Interviewer: What is the target?

Designer: A Torulaspora protein annotated as coenzyme Q-binding protein COQ10, with a START domain. The binder is a nanobody.

Interviewer: And the site? Here are the sequences, each numbered sequentially rather than by an antibody scheme.

Target: MSFYLWKSVKLHSRANWLLQGSFHSRTLLGWTSHTSDKPQNFTLTKTINATPSQVYDVVSEVSKYHEFIPYCIESFVNERNQVDNRPTEAGLRVGFRQYDERYTCKIKCEEKANEEFIVQADSISHTLFQDLSTRWIIRAHPQRHNATQAELLLRFKFRSRLYNSVSSIFGKSVTELVMKAFEKRVFELRKRSLKAATNASNM

Starting nanobody: QVQLQESGGGLVQPGGSLRLSCAASGSTSNIRRMGWYRQAPGKQRELVAAIYSDGSIKYADSVKGRFTISRDNAKNTVYLQMNSLKPEDTAVYYCTAFDIVLISFYWGQGTQVTVSS

The two are predicted to dock like this:
């Protein structure tokens, strides 16, 4: 339960910045290390028991994210590719307690050879992050029939050096939360499809 | 809300030891990092030591081998054992905690550590 609360509380507000900046300036506490000046990358790979095409359909359709992503109270698509109807600009409204904020991303959905799909999302919103993006690589499992090897890459850099000291636990938690939500969604949709096919064949 | 209460500061001679404690109370279930920062007069606040929920620990280079951070999960308390203290360790020491759900840092009021002969 608390693990799912985490993503929606990456809140940015004027009050939150003041509390984090504390006493005397926007220069948050003096840091003696600069190893966190570069964007951080976190990768999680999981086998999903569905075809790559089924996983890709779920991952690319941002308009449905509010149905299964924790603390996502609204999801929308502003622009679609006219050829394949995949999103090219989309976003989420994230809400929890007093926090209510809209995030927008440019989306690039690619179908490559050998049943490989890529969904890249780059945030164009400016919040706690200097950079925030995700990339899904979705491909057939090399050994298991009708299974997908799904890789989620999270890339980000916090604006605040103080926040960079927690980048590791933030990135790990976000990638785990997101992958779990999508895996569960794909499983539920596959169950619904199989049930519908069974009912039709019994007619 | 999380409240942090530091204790254990004071005056000590060079080469001496002190043990700082920080008890966290309130809504602590989402705290994933606790640690200590210090601020000497005329200097910026700097990290001293941090302990993460996965058990990993980080120290500033200036305190490695002399300071040890530890945690009592049952009491939501972190400790900083400070040995072989030097005049350069004189500062206000602040406890901090990171709530991963709120993406927010909490700070204690600070406790003075003074190392002088």

Designer: The site is largely hydrophobic. It centres on the target's helical residues Leu162, Tyr163, Ile169, Phe170 and Ser173, with Leu128, Ser165 and Val166 in loops. All the effects described here are scored at the interface of computationally predicted structures, not measured.

Interviewer: What do Ile100Pro and Leu102Phe do in the nanobody's CDR3?

Designer: The variant ranks far worse, with no reliable pose. Ile100 rests against the target's Ile169, Phe170 and Ser173 in the parent sequence, while Leu102 has no steady partner. Proline may bend the loop away, though the bulkier phenylalanine could also contribute.

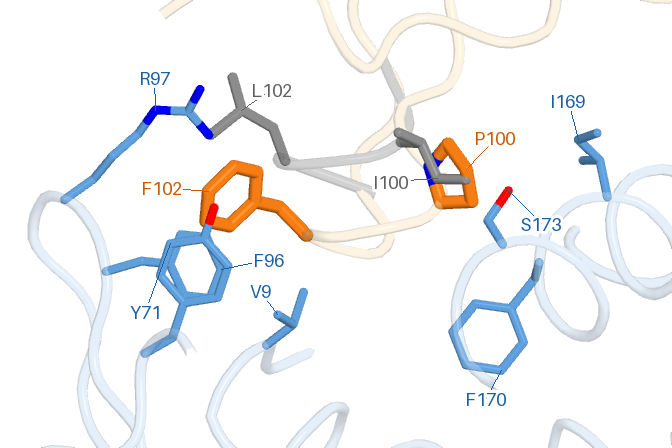
Ile100Pro and Leu102Phe, with old side chains gray and new ones orange, near the target's Phe96, Ile169, Phe170 and Ser173 in blue. The close-ups each come from a single predicted structure, whose polar contacts are dashed; some don't hold up in repeat predictions, and the text doesn't count them.

Interviewer: How about Ile103Leu with Phe105Trp, also in CDR3?

Designer: The predicted effect is strongly negative, and the placement becomes uncertain. Ile103 contacts the target's Leu128, Tyr163 and Phe170, and its backbone hydrogen-bonds to Tyr163. Phe105 lies against target Leu162, Tyr163 and Val166. Both replacements are hydrophobic, so shape probably matters too.

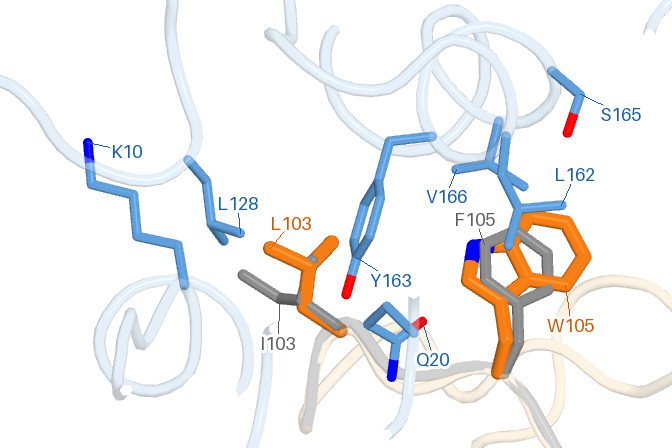
Ile103Leu and Phe105Trp overlaid near the target's Leu128, Leu162, Tyr163 and Val166.

Interviewer: And Tyr52Gly in CDR2, together with Leu102Tyr?

Designer: It is far inferior by the score, without a trustworthy pose. Tyr52 hydrogen-bonds to the backbone of target Ser165 and leans on Ile169. Glycine has no side chain for either job, a plausible cause, although position 102 changes too.

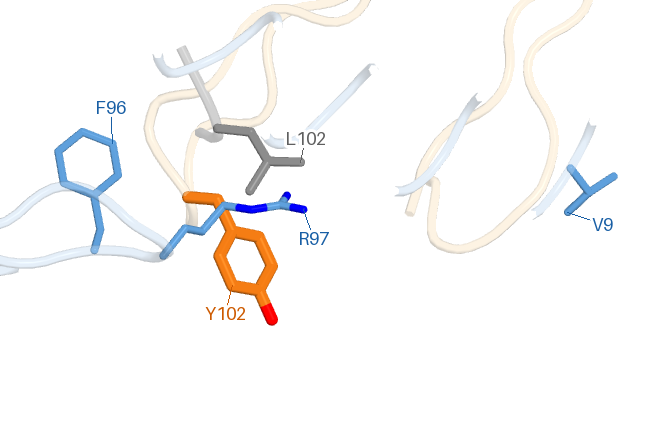
Leu102Tyr beside the target's Val9, Phe96 and Arg97.

Interviewer: What happens with Asn30Asp and Arg33Pro in CDR1?

Designer: The modelled interaction gets much weaker, and no clear arrangement emerges. Asn30 has no consistent contact, whereas Arg33 touches the target's Val166. Proline could remove that contact and strain the backbone, while aspartate adds a negative charge.

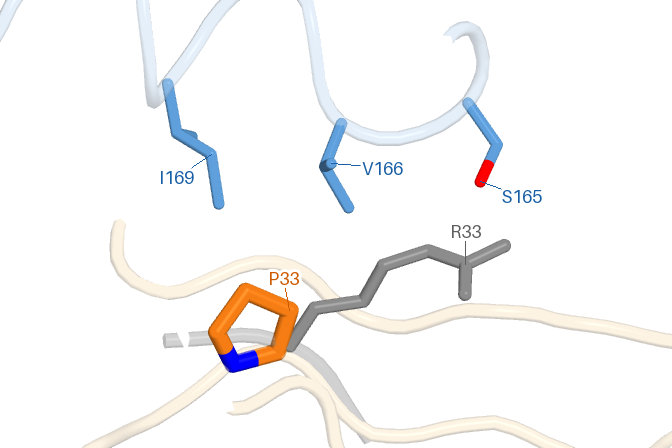
Arg33Pro overlaid near the target's Ser165, Val166 and Ile169.

Interviewer: What about Arg33Ala in CDR1 and Phe98Leu in CDR3?

Designer: This variant ranks far below the parent sequence and cannot be placed reliably. Phe98 covers the target's Tyr163, Val166 and Ile169, and Arg33 also meets Val166. Shrinking both side chains probably leaves that hydrophobic patch poorly covered.

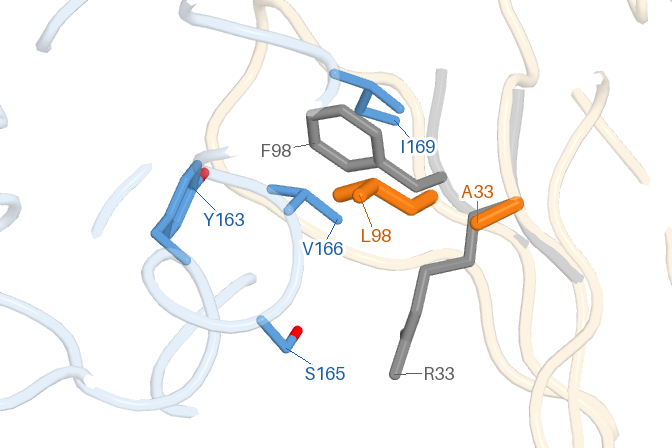
Phe98Leu and Arg33Ala overlaid near the target's Tyr163, Val166 and Ile169.

Interviewer: How does CDR3 take Ile100Lys and Phe105His?

Designer: The predicted effect is very negative, leaving the pose unresolved. Ile100 sits by the target's Ile169 and Phe170, and Phe105 by Leu162 and Val166. Burying a charged amine or a polar ring there would likely cost contact with water and return little.

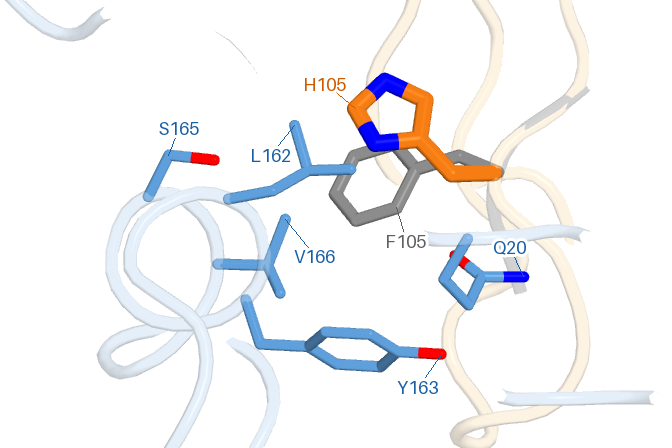
Phe105His overlaid near the target's Leu162, Tyr163 and Val166.

Interviewer: And Ile100Val with Ile103Pro?

Designer: Far inferior by the score, with no dependable pose. Valine only trims a methyl group from the side chain facing target Ile169, Phe170 and Ser173. Proline is more drastic, reshaping the residue that meets Leu128 and Tyr163 and removing its backbone NH. It is the likelier cause, but the pair cannot establish that.

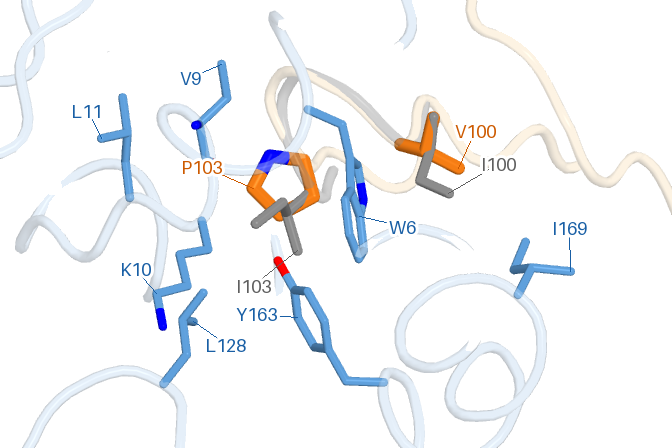
Ile103Pro and Ile100Val overlaid near the target's Leu128, Tyr163 and Ile169.

Interviewer: What comes of Leu102Pro and Phe105Leu?

Designer: The variant ranks about level, so the parent sequence stays. In a shifted pose, Pro102 reaches the target's Tyr99. Leu105 keeps Leu162 and Tyr163, loses Val166 and gains a backbone hydrogen bond to Tyr163. The nanobody's framework Tyr37 adds hydrogen bonds to target Ser165 and the Leu162 backbone, and its Phe98 picks up Phe170. However, its Ile103 loses both its packing and its hydrogen bond with Tyr163. Gains and losses seem to cancel.

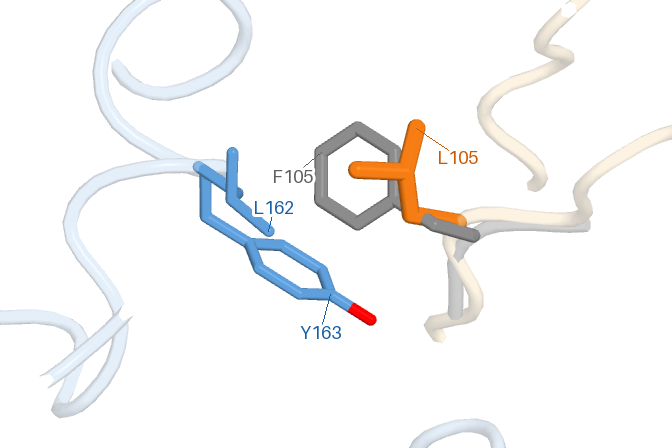
Phe105Leu overlaid beside the target's Leu162 and Tyr163.

Interviewer: What about Leu102Arg and Phe105Tyr at those same positions?

Designer: The modelled interaction gets far weaker, with no convincing placement. Tyrosine adds a hydroxyl to the ring lying against target Leu162, Tyr163 and Val166, where it may lack room or a partner. Arginine adds charge to a hydrophobic loop, although Leu102 has no regular contact to lose.

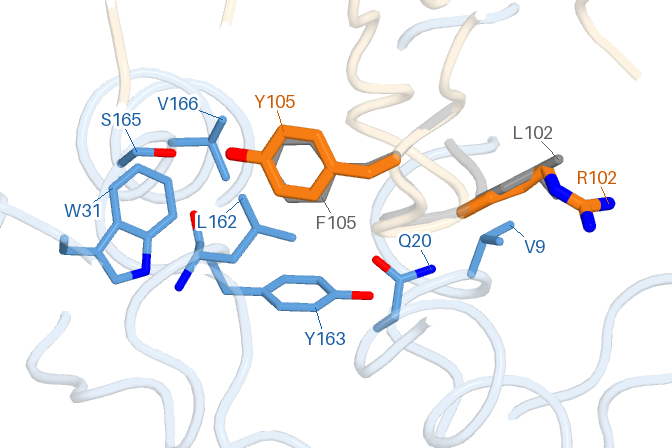
Phe105Tyr and Leu102Arg overlaid near the target's Val9, Leu162, Tyr163 and Val166.

Interviewer: How do Ile100Tyr and Ile103Phe fare?

Designer: They rank much worse, and the pose is undetermined. The original isoleucines both touch the target's Phe170, from nearby positions in CDR3. Replacing them with large, flat rings may overcrowd that space.

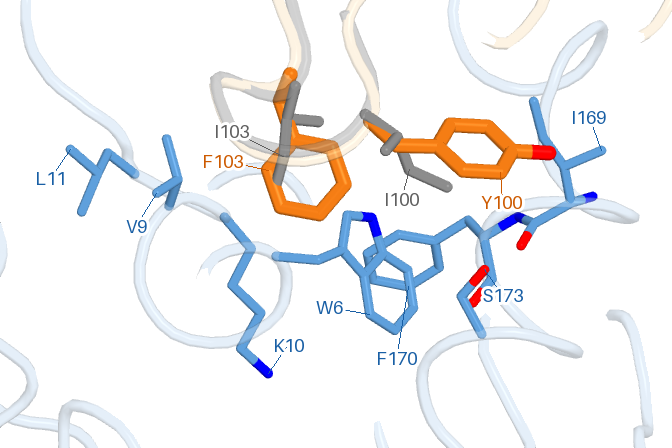
Ile103Phe and Ile100Tyr overlaid near the target's Ile169, Phe170 and Ser173.

Interviewer: And Arg32Gly in CDR1 with Val101Pro in CDR3?

Designer: The predicted effect is heavily negative, and no reliable complex appears. Arg32 only grazes the target's Ile169, and Val101 only brushes Phe96, so contacts do not explain the drop. Glycine's flexibility or proline's rigidity might alter the loops.

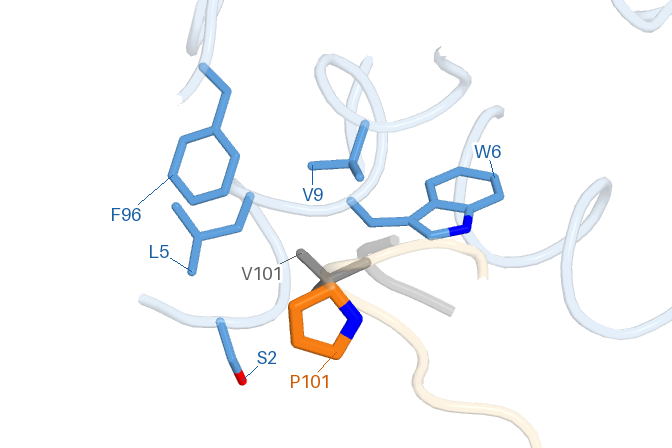
Val101Pro overlaid near the target's Trp6, Val9 and Phe96.

Interviewer: What does Arg32Trp do alongside Phe105Gln?

Designer: That variant is greatly inferior by the score, with an uncertain position on the target. Glutamine puts a polar amide where Phe105 covers target Leu162, Tyr163 and Val166, probably a poor match. Tryptophan adds bulk at a marginal contact with Ile169, and its share is unknown.

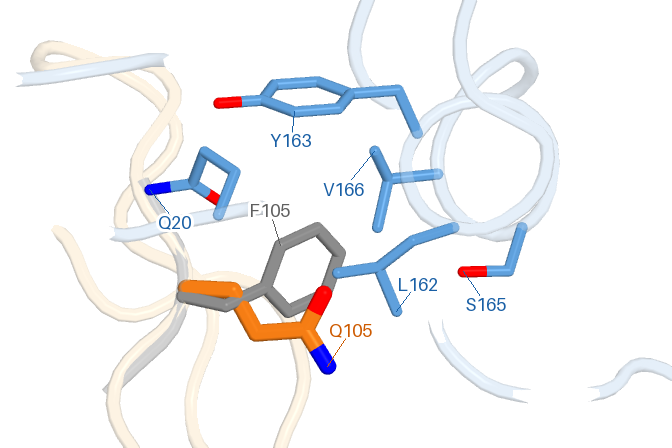
Phe105Gln overlaid near the target's Leu162, Tyr163 and Val166.

Interviewer: How about Phe98Glu with Phe105Tyr?

Designer: The modelled interaction weakens sharply, and no pose stands out. Both phenylalanines contact the target's Tyr163 and Val166. A carboxylate and an extra hydroxyl would each be costly to bury there. Both variants carrying Tyr105 fall far, but each has another mutation.

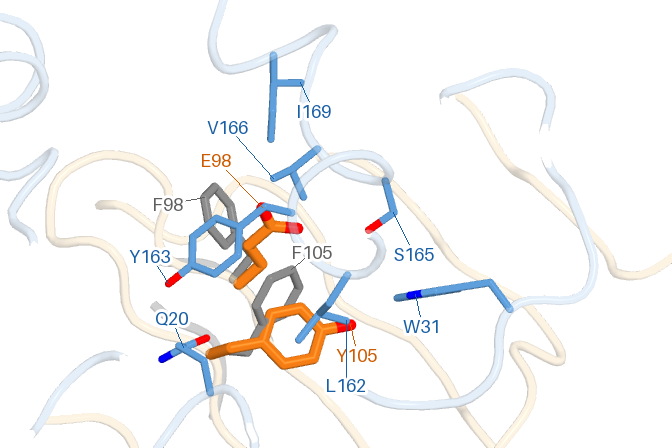
Phe105Tyr and Phe98Glu overlaid near the target's Leu162, Tyr163, Val166 and Ile169.

Interviewer: What happens with Arg33Met and Met34Thr in CDR1?

Designer: The variant ranks far better and becomes the parent sequence. Met33 meets the target's Val166, as arginine does before it, and position 34 still has no steady contact. The pose shifts, with framework Tyr37 hydrogen-bonding to target Ser165 and the Leu162 backbone, and framework Leu47 settling against Ser165.

A long, uncharged side chain plausibly suits Val166, though Thr34 could help indirectly. The Tyr37 bonds also appear in the level-ranking variant with Leu102Pro and Phe105Leu, so they do not guarantee a gain.

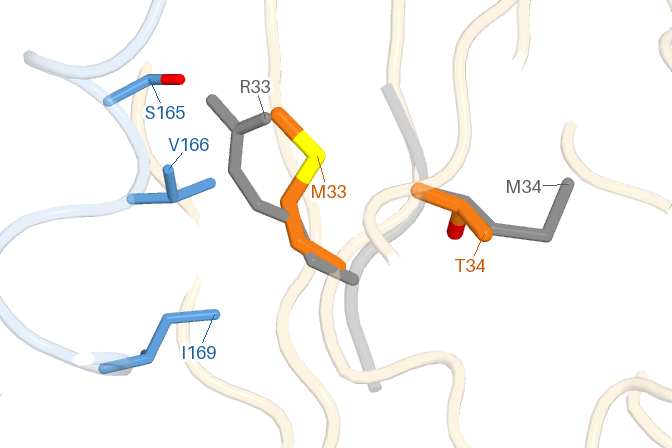
Arg33Met and Met34Thr overlaid near the target's Ser165, Val166 and Ile169.

Interviewer: From there, what about Met33Arg with Tyr52Asn in CDR2?

Designer: It ranks worse and adopts a different pose, so Met33 and Tyr52 stay. Arg33 keeps the target's Val166, adds Ile169 and hydrogen-bonds to the Ser165 backbone. Asn52 retains Ile169 but loses the tyrosine's packing and hydrogen bond at Ser165. Arginine's extra contacts apparently cannot offset the returning charge, the missing ring, or both.

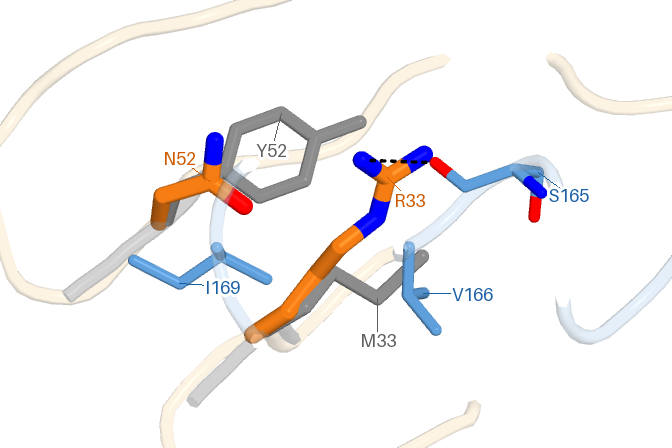
Met33Arg and Tyr52Asn overlaid near the target's Ser165, Val166 and Ile169.

Interviewer: And Ile100Val with Ser104Leu in CDR3?

Designer: The predicted effect is positive, and this becomes the parent sequence. Val100 keeps the target's Ser173 but gives up Phe170. Position 104 trades a faint contact with Tyr163 for an equally faint one with Tyr99. As the pose shifts, the nanobody's Arg32 settles on target Ile169 and its Ile103 reaches Phe129, so the benefit may be indirect.

Neither mutation earns the credit alone. Valine is evidently tolerated here, which adds suspicion to proline in the earlier pairing of Ile100Val with Ile103Pro.

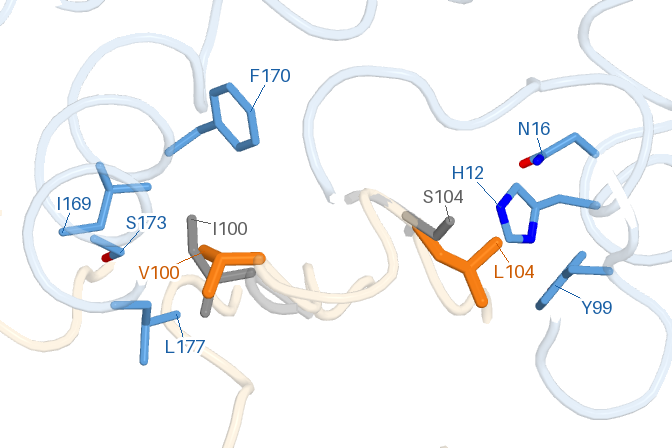
Ile100Val and Ser104Leu overlaid near the target's Tyr99, Phe170 and Ser173.

Interviewer: What do Phe98Ile and Leu104Ile do?

Designer: The modelled interaction gets much weaker and loses its well-defined pose, so neither is kept. Phe98 lies against the target's Tyr163 and Val166, whereas Leu104 hardly reaches Tyr99. Losing the aromatic ring is the likelier cause, consistent with the variants carrying Leu98 or Glu98, though isoleucine at 104 might also disturb the loop.

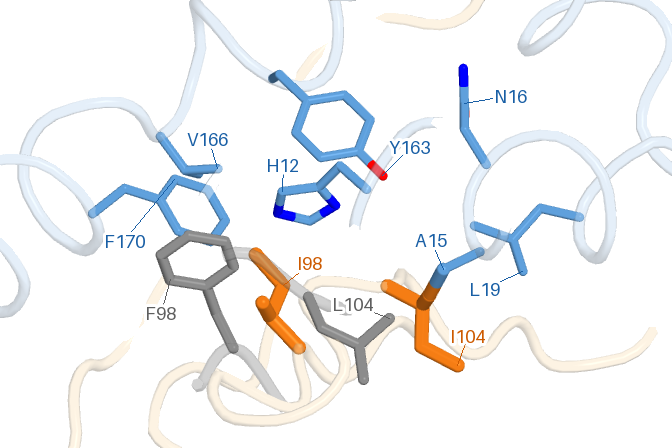
Phe98Ile and Leu104Ile near the target's Tyr163, Val166 and Phe170.

Interviewer: Which design is best overall?

Designer: The one carrying Arg33Met, Met34Thr, Ile100Val and Ser104Leu. It ranks far better than the starting nanobody, and its interface is predicted with confidence.

Its sequence is: QVQLQESGGGLVQPGGSLRLSCAASGSTSNIRMTGWYRQAPGKQRELVAAIYSDGSIKYADSVKGRFTISRDNAKNTVYLQMNSLKPEDTAVYYCTAFDVVLILFYWGQGTQVTVSS

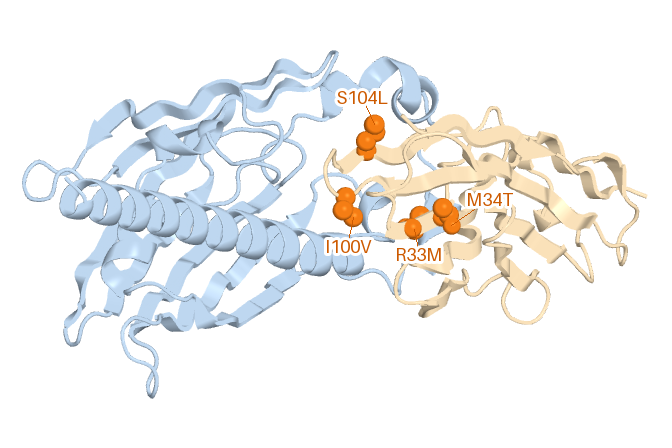
The whole final complex, with the target pale blue, the nanobody pale orange and the side chains that differ from the start as orange spheres.

Interviewer: So what does this target want from a binder?

Designer: The predictions favor a closely fitted, hydrophobic CDR3. The nanobody's Ile103 contacts the target's Leu128, Phe129, Phe158, Tyr163 and Phe170, and hydrogen-bonds through its backbone to Tyr163. Phe98 and Phe105 cover target Tyr163 and Val166, with Phe105 also reaching Leu162. Every variant replacing Ile103 or Phe98 falls far, while leucine at 105 is tolerated alongside Pro102. Position 100 suits a compact, branched side chain, valine or isoleucine, by target Ser173.

Around that core, they favor Met33 against target Val166, accompanied by Thr34, and Tyr52 against Ser165 and Ile169. The framework matters too, with Tyr37 hydrogen-bonding to target Leu162 and Ser165, Leu47 touching Ser165 and Trp107 touching Leu162.

Because the mutations come in pairs, individual preferences remain inferences. Still, the predictions argue against charged or polar groups at 98, 100 and 105, larger rings at 100, 103 and 105, and proline at 33, 100, 101 or 103.